Designing a minibinder against a Tepidimonas PepSY-type protein surface

A protein surface that mixes exposed strand backbone with nonpolar and charged side chains poses a chemical problem: a binder must cover the greasy parts while replacing the hydrogen bonds that polar groups would otherwise make with water. Here that surface belongs to the peptidase propeptide and YPEB domain protein from Tepidimonas, and the binder is a helical protein of 63 residues.

Target sequence: MALALTIAWPLAQADRALDHRRAREAVLAGEIRPLAEILQRVQPLLDGEIIATELEREHGRWVYEFKVLRSDGRVVEWSVDAREGNVLKTEVKRGKR

Starting binder: MKTLIEELKELIEKGDVSSHREMERILLEIVEEEPGESDEVFDLIFKLQDFKKENIDKWIEQQ

Here is the predicted structure of the unmutated complex.
């Protein structure tokens, strides 16, 4: 039987589409705060321009990730819990380390 | 008259990586104007996310 799981690339794309659908359902069900609400909480803390916004499921939780371009040229990623809105971590993505 | 949603969709379909900051700025403006994001706006969040994963991560890794 050659009908299932014969190509890894299509499975990876299906996983991404499934994650997007689950995230939308979680927002509609009130399990994830809308991005506007998260931004209200974190934008005063950010010191720079948001150049990327991502919503991902990590280790059993939904996380908004913001890449912020600082005036000194560093890119700092902020990870924010999507349900509670608390900052989970910050990490320099571009800069001297 | 073009809406911000229509403008963002056109930029993403054009696929010009040099416009990625403008795309994000427009997305955030849309989100601010439409609290509680409609299905259409929510789909745009992921469409832009996918575009940037394919393109912006390389830009960030430059030194």
């Amino acid at each position: 039987m050659a009908l299932a799981l014969t190509i890894a690339w299509p499975l990876a794309q299906a996983d991404r589409a499934l994650d997007h659908r689950r995230a939308r359902e979680a927002v509609l069900a009130g399990e994830i705060r809308p991005l506007a609400e998260i931004l209200q909480r974190v934008q005063p803390l950010l010191d720079g321009e948001i150049i990327a916004t991502e919503l991902e499921r990590e280790h059993g939780r939904w996380v908004y990730e913001f890449k912020v371009l600082r005036s000194d040229g560093r890119v700092v990623e902020w990870s924010v819990d999507a349900r509670e809105g608390n900052v989970l971590k910050t990490e320099v993505k571009r800069g001297k380390r | 008259m073009k809406t911000l949603i229509e403008e963002l969709k056109e930029l993403i379909e054009k696929g010009d990586v040099s416009s990625h900051r403008e795309m994000e700025r427009i997305l955030l403006e849309i989100v601010e104007e439409e609290p509680g994001e409609s299905d259409e706006v929510f789909d745009l969040i992921f469409k832009l996310q996918d575009f940037k994963k394919e393109n912006i991560d390389k830009w960030i890794e430059q030194q």

Structures and effects on binding are all computed rather than measured, reflecting how a structure prediction model judges each interface.

At the start, the binder's second and third helices lie against a target strand running from Glu49 to Glu56 and against neighbouring target helices. Below, target residues are labelled as such, and all others are the binder's. Each round modifies the running best, and substitutions carry forward only when the design ranks higher.

In round 1, Lys52→Gln is predicted to be harmless but no better, so lysine stays. Both side chains reach from the third helix to hydrogen-bond with the backbone of target Ile51 and rest against target Ala52, suggesting that this job needs no positive charge.

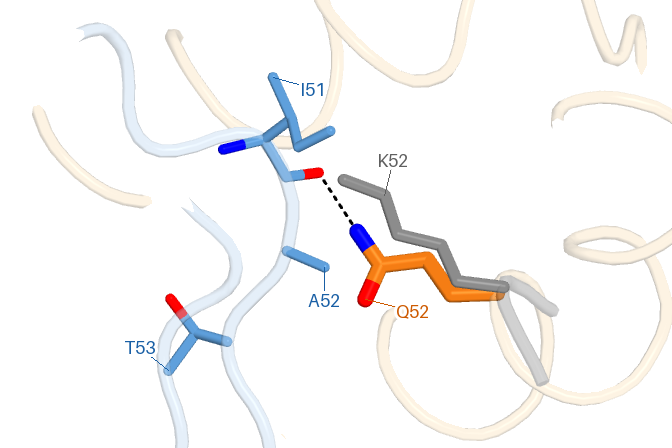
Lys52→Gln beside target Ile51, Ala52 and Thr53, with the old side chain gray, the new one orange and target residues blue. Each close-up shows one of several predicted models, with close polar atoms joined by dashes; only those that persist from model to model count as bonds in the text.

Round 2, Ile45→Gln, ranks higher and becomes the running best. This third-helix position lies against target Leu35 before and after, so the contacts do not explain the gain.

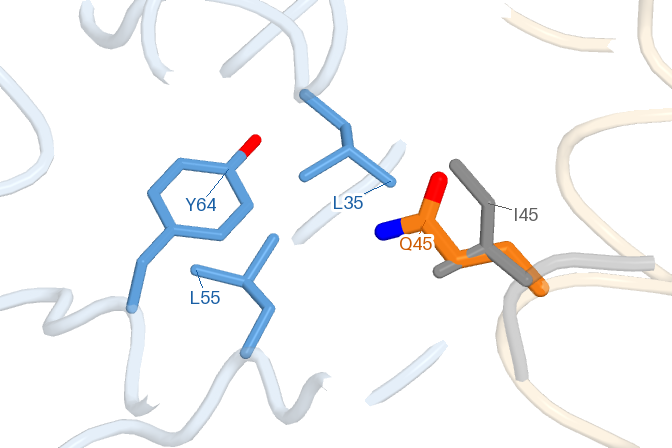
Ile45→Gln with target Leu35, Leu55 and Tyr64.

Phe42→Trp, in round 3, ranks about the same and is not kept. On the third helix, phenylalanine covers target Ala23, Arg24 and Val27. The larger ring gives up the alanine but adds target Pro34 and Leu55, so this patch seems to accept either aromatic.

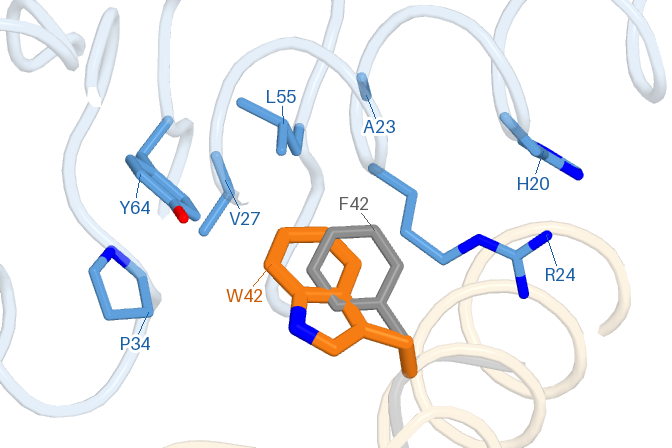
Phe42→Trp among target Ala23, Arg24, Val27, Pro34 and Leu55.

Round 4 combines Arg21→His + Pro35→Ile and ranks far lower. On the second helix, Arg21 forms a salt bridge with target Glu49, whereas histidine hydrogen-bonds to target Thr53. In the loop, Pro35 grazes the target and isoleucine finds no stable partner. The binder shifts, and Glu24 loses its packing against the strand. Neither substitution can be blamed alone.

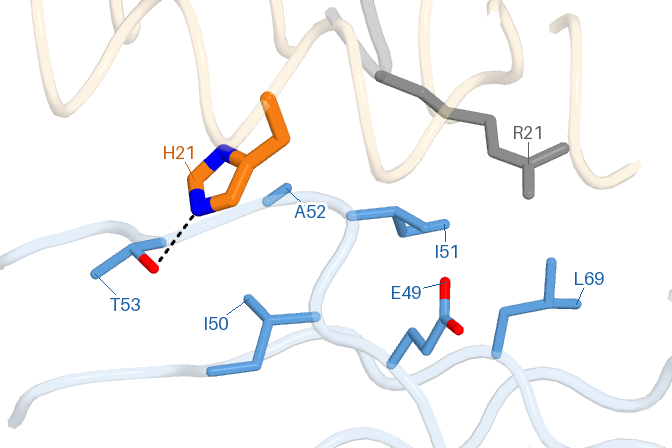
Arg21→His near target Glu49, Ile51 and Thr53.

With Phe46→Asn in round 5, the design is far less likely to bind, by the model. The third-helix ring sits against target His20, Ala23 and Leu55, bridging helix and strand, while asparagine only brushes the histidine. A small polar amide probably cannot replace that broad nonpolar surface.

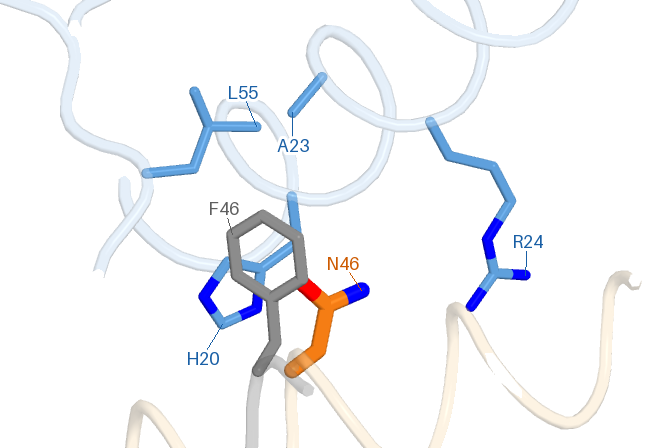
Phe46→Asn with target His20, Ala23, Arg24 and Leu55.

Round 6, Gln49→Val + Ile60→Thr, is predicted to be very harmful. Both sit on the third helix. Valine cannot make glutamine's side-chain hydrogen bond to the backbone of target Leu55, and threonine loses isoleucine's contacts with target Lys67 and Val75. The binder also moves, and either loss could contribute.

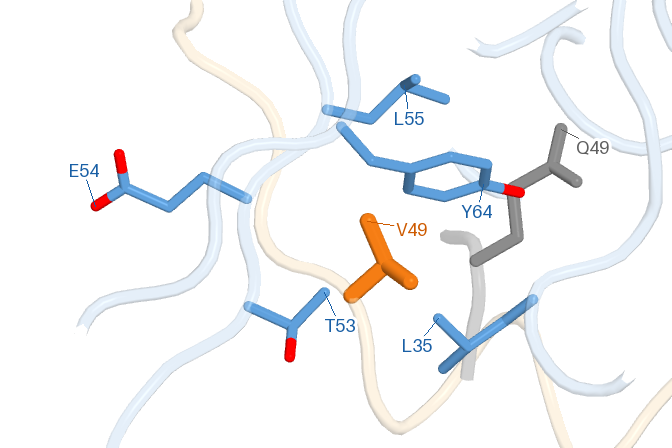
Gln49→Val near target Leu35, Glu54 and Leu55, with the old binder overlaid on the new pose.

In round 7, His20→Asn is predicted to be helpful and joins Gln45 in the running best. Histidine, on the second helix, leans against target Ile51, whereas asparagine hydrogen-bonds to that residue's backbone. Ile56 and Trp59 also gain contacts with the target's strands. A compact amide suits exposed backbone and may let the binder settle more closely.

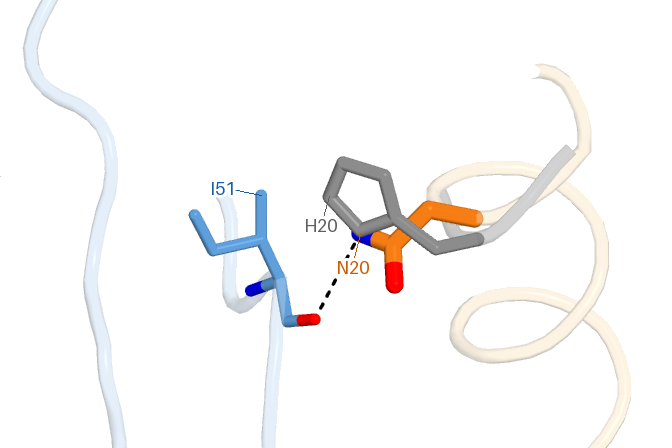
His20→Asn beside target Ile51.

Leu27→Val ranks far lower in round 8. Leu27, on the second helix, has no consistent target contact, yet with valine the model cannot place the binder reliably. Interface contacts do not explain this. Valine is shorter and less favorable in helices, so it may disturb the binder's own fold.

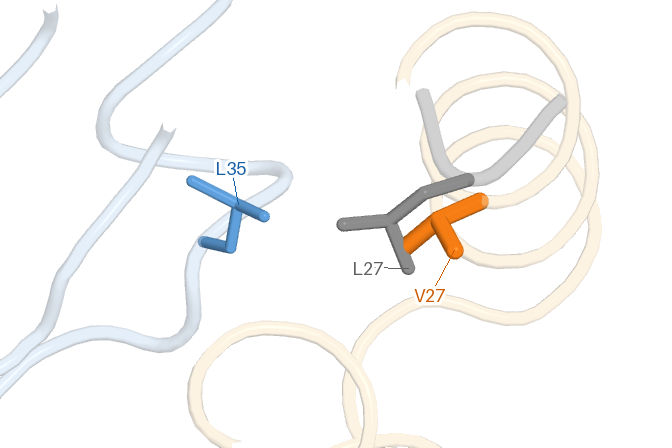
Leu27→Val near target Leu35, with the variant overlaid on the earlier pose.

Round 9, Glu54→Gln, leaves the ranking essentially unchanged and is set aside. This third-helix glutamate only skims target Arg16, and glutamine makes no lasting contact, so the charge appears to matter little in this design.

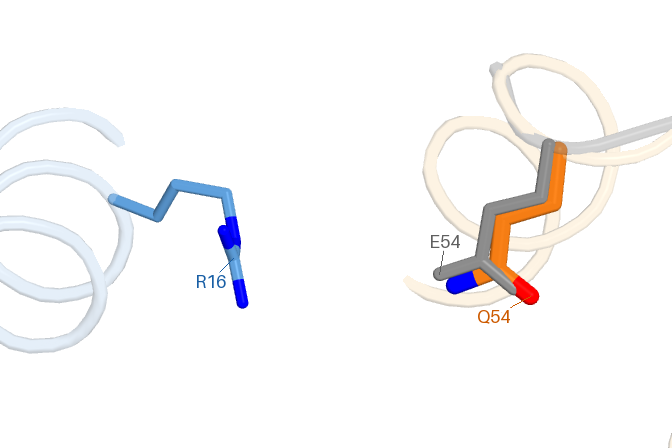
Glu54→Gln beside target Arg16.

In round 10, Ile60→Ala makes binding much less likely, by the model. Isoleucine nestles against target Ile51, Val75 and Arg94, with a backbone hydrogen bond to that arginine. Alanine merely grazes target Arg97, and nearby Ile56 loses contacts too. Nonpolar bulk here probably anchors the end of the third helix.

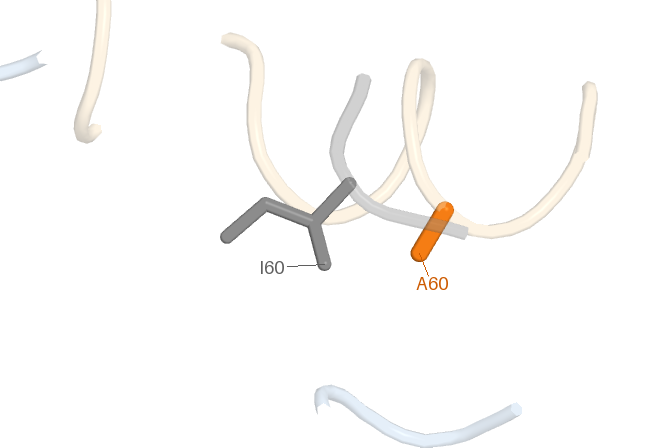
Ile60→Ala with the old binder overlaid on the new pose and no target residue close enough to draw.

Phe42→Asn, in round 11, is predicted to be harmful. The ring's contacts with target Ala23, Arg24 and Val27 shrink to a light touch on the arginine. Since tryptophan is tolerated, the likely requirement is a large side chain that covers this helix face.

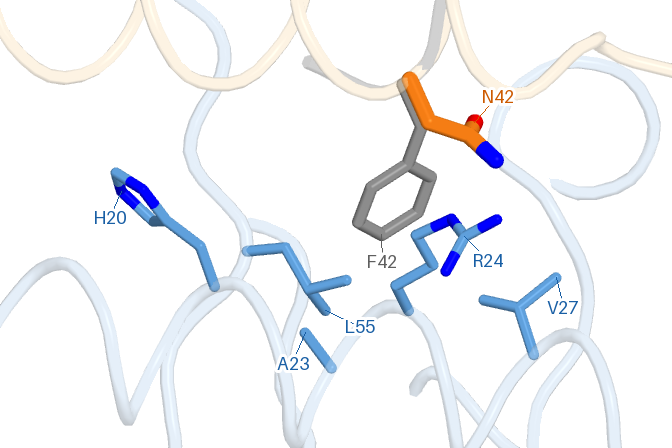
Phe42→Asn with target Ala23, Arg24 and Val27.

Round 12 tries Phe46→Arg, which ranks far lower. Where phenylalanine fits against target His20, Ala23 and Leu55, arginine leaves the model without a dependable arrangement of the complex. Taken with the asparagine result, this suggests that the site needs nonpolar character as well as size.

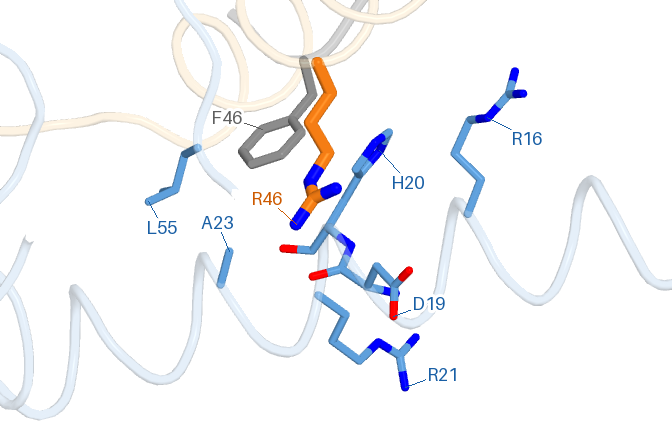
Phe46→Arg near target His20, Ala23 and Leu55, with the variant overlaid on the earlier pose.

Glu61→Ala is predicted to be harmless in round 13, but brings no gain and is dropped. Near the binder's C-terminus, both residues only just reach target Arg97, so there is apparently little to lose.

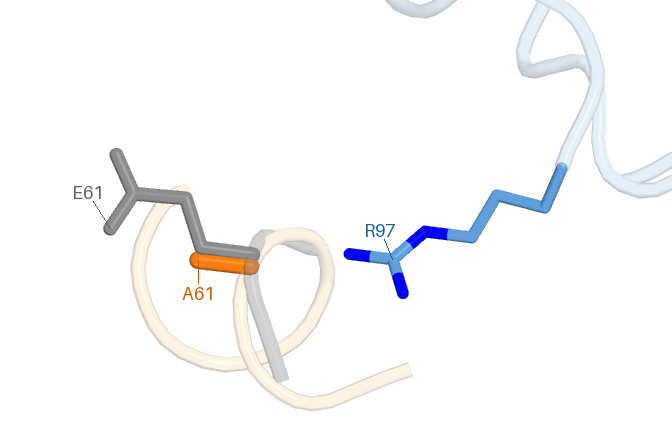
Glu61→Ala beside target Arg97.

In round 14, Glu24→Val is predicted to be strongly harmful. From the second helix, glutamate lies along target Ile50, Ile51 and Ala52 and hydrogen-bonds to both the backbone and side chain of target Thr53. Valine still touches the two isoleucines but makes neither bond. Reach and a polar tip both seem to count here.

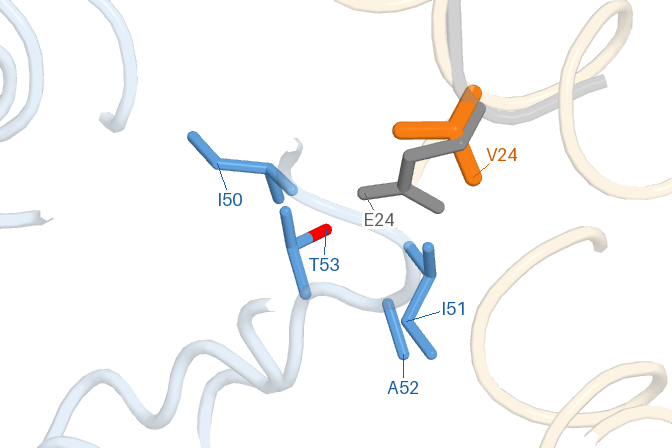
Glu24→Val along target Ile50, Ile51, Ala52 and Thr53.

Round 15, Ile56→Leu, ranks lower. Isoleucine on the third helix meets target Ile51, Ala52 and Lys67, while leucine retains only the lysine. The two are isomers, so the position of the branch probably decides the fit.

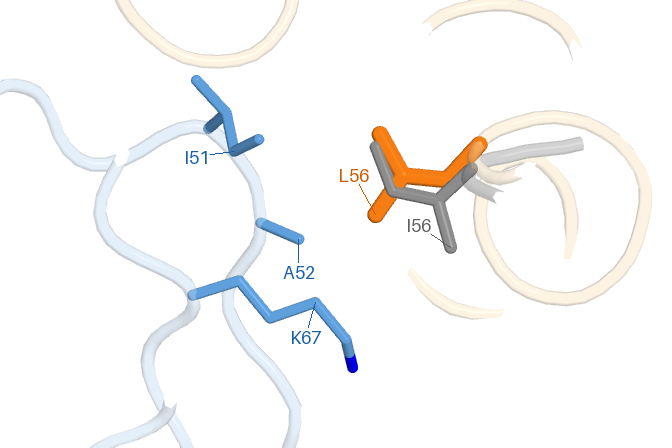
Ile56→Leu with target Ile51, Ala52 and Lys67.

Asp50→Tyr + Glu61→Leu, in round 16, leaves the design less likely to bind, by the model. On the third helix, aspartate lightly touches target Arg16 and His20, whereas tyrosine lies against that arginine and hydrogen-bonds to its backbone. Position 61 stays at the fringe. The added contacts do not explain the decline, and neither substitution is tested alone.

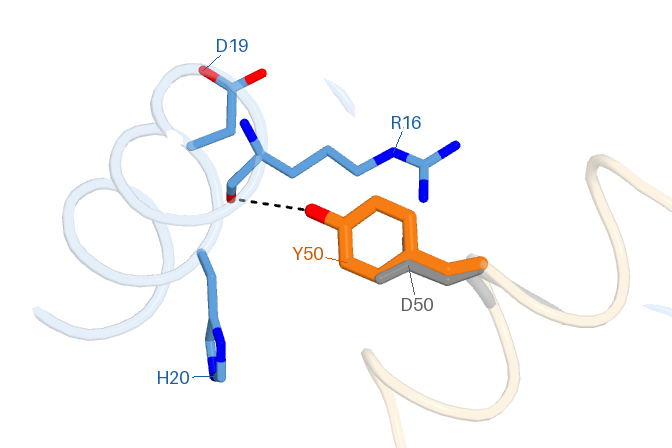
Asp50→Tyr near target Arg16, Asp19 and His20.

Round 17, Glu24→Gln + Lys52→Gln, ranks higher and becomes the running best. Gln24 keeps glutamate's packing and its bond to the side chain of target Thr53, but loses the backbone bond. Gln52 now bonds to that backbone while retaining lysine's bond to the backbone of target Ile51. Neutral amides may be cheaper to bury than charges. Lys52→Gln alone makes no difference on the starting design, and Glu24→Gln is never isolated, so the credit belongs to the pair.

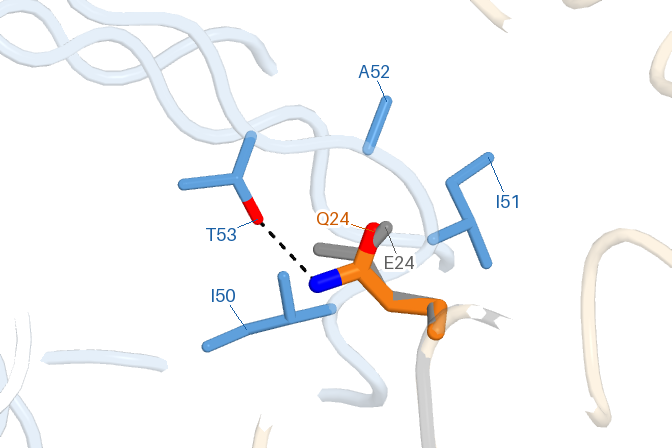
Glu24→Gln along target Ile50, Ile51, Ala52 and Thr53.

The overall best carries His20→Asn + Glu24→Gln + Ile45→Gln + Lys52→Gln. It ranks far above the start, and its interface is predicted with confidence.

Final binder: MKTLIEELKELIEKGDVSSNREMQRILLEIVEEEPGESDEVFDLQFKLQDFQKENIDKWIEQQ

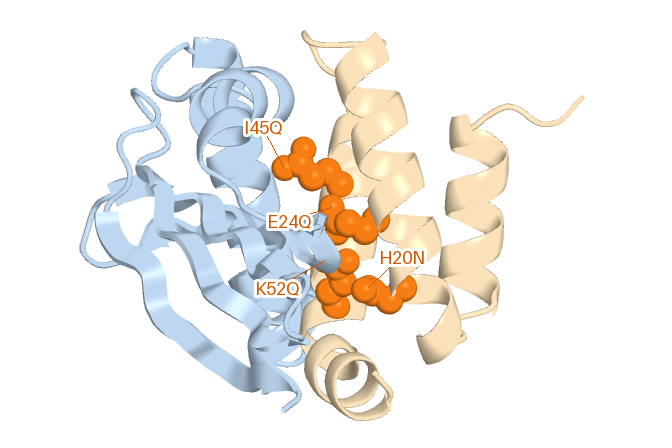
The final complex, with the target pale blue, the binder pale orange and side chains that differ from the start as orange spheres.

Against this target, the predictions favor amides along the exposed strand: Asn20, Gln24, Gln49 and Gln52 supply hydrogen bonds to target Ile51, Thr53 and Leu55, mostly through the target's backbone. They also favor nonpolar anchors on either side, with an aromatic ring at position 42 and phenylalanine at 46 against the target helix, and isoleucines at 56 and 60 against the strands. Glutamine is preferred to isoleucine at 45, for unclear reasons. Salt bridges from Arg21 to target Glu49 and from Lys53 to target Glu56 persist, though their separate value is untested, while positions 54 and 61 tolerate losing their charge. The predictions argue against shrinking or reshaping the isoleucine anchors, putting polar residues in place of the rings, or using valine at 24 or at 27, where leucine seems to matter even without a steady hold on the target.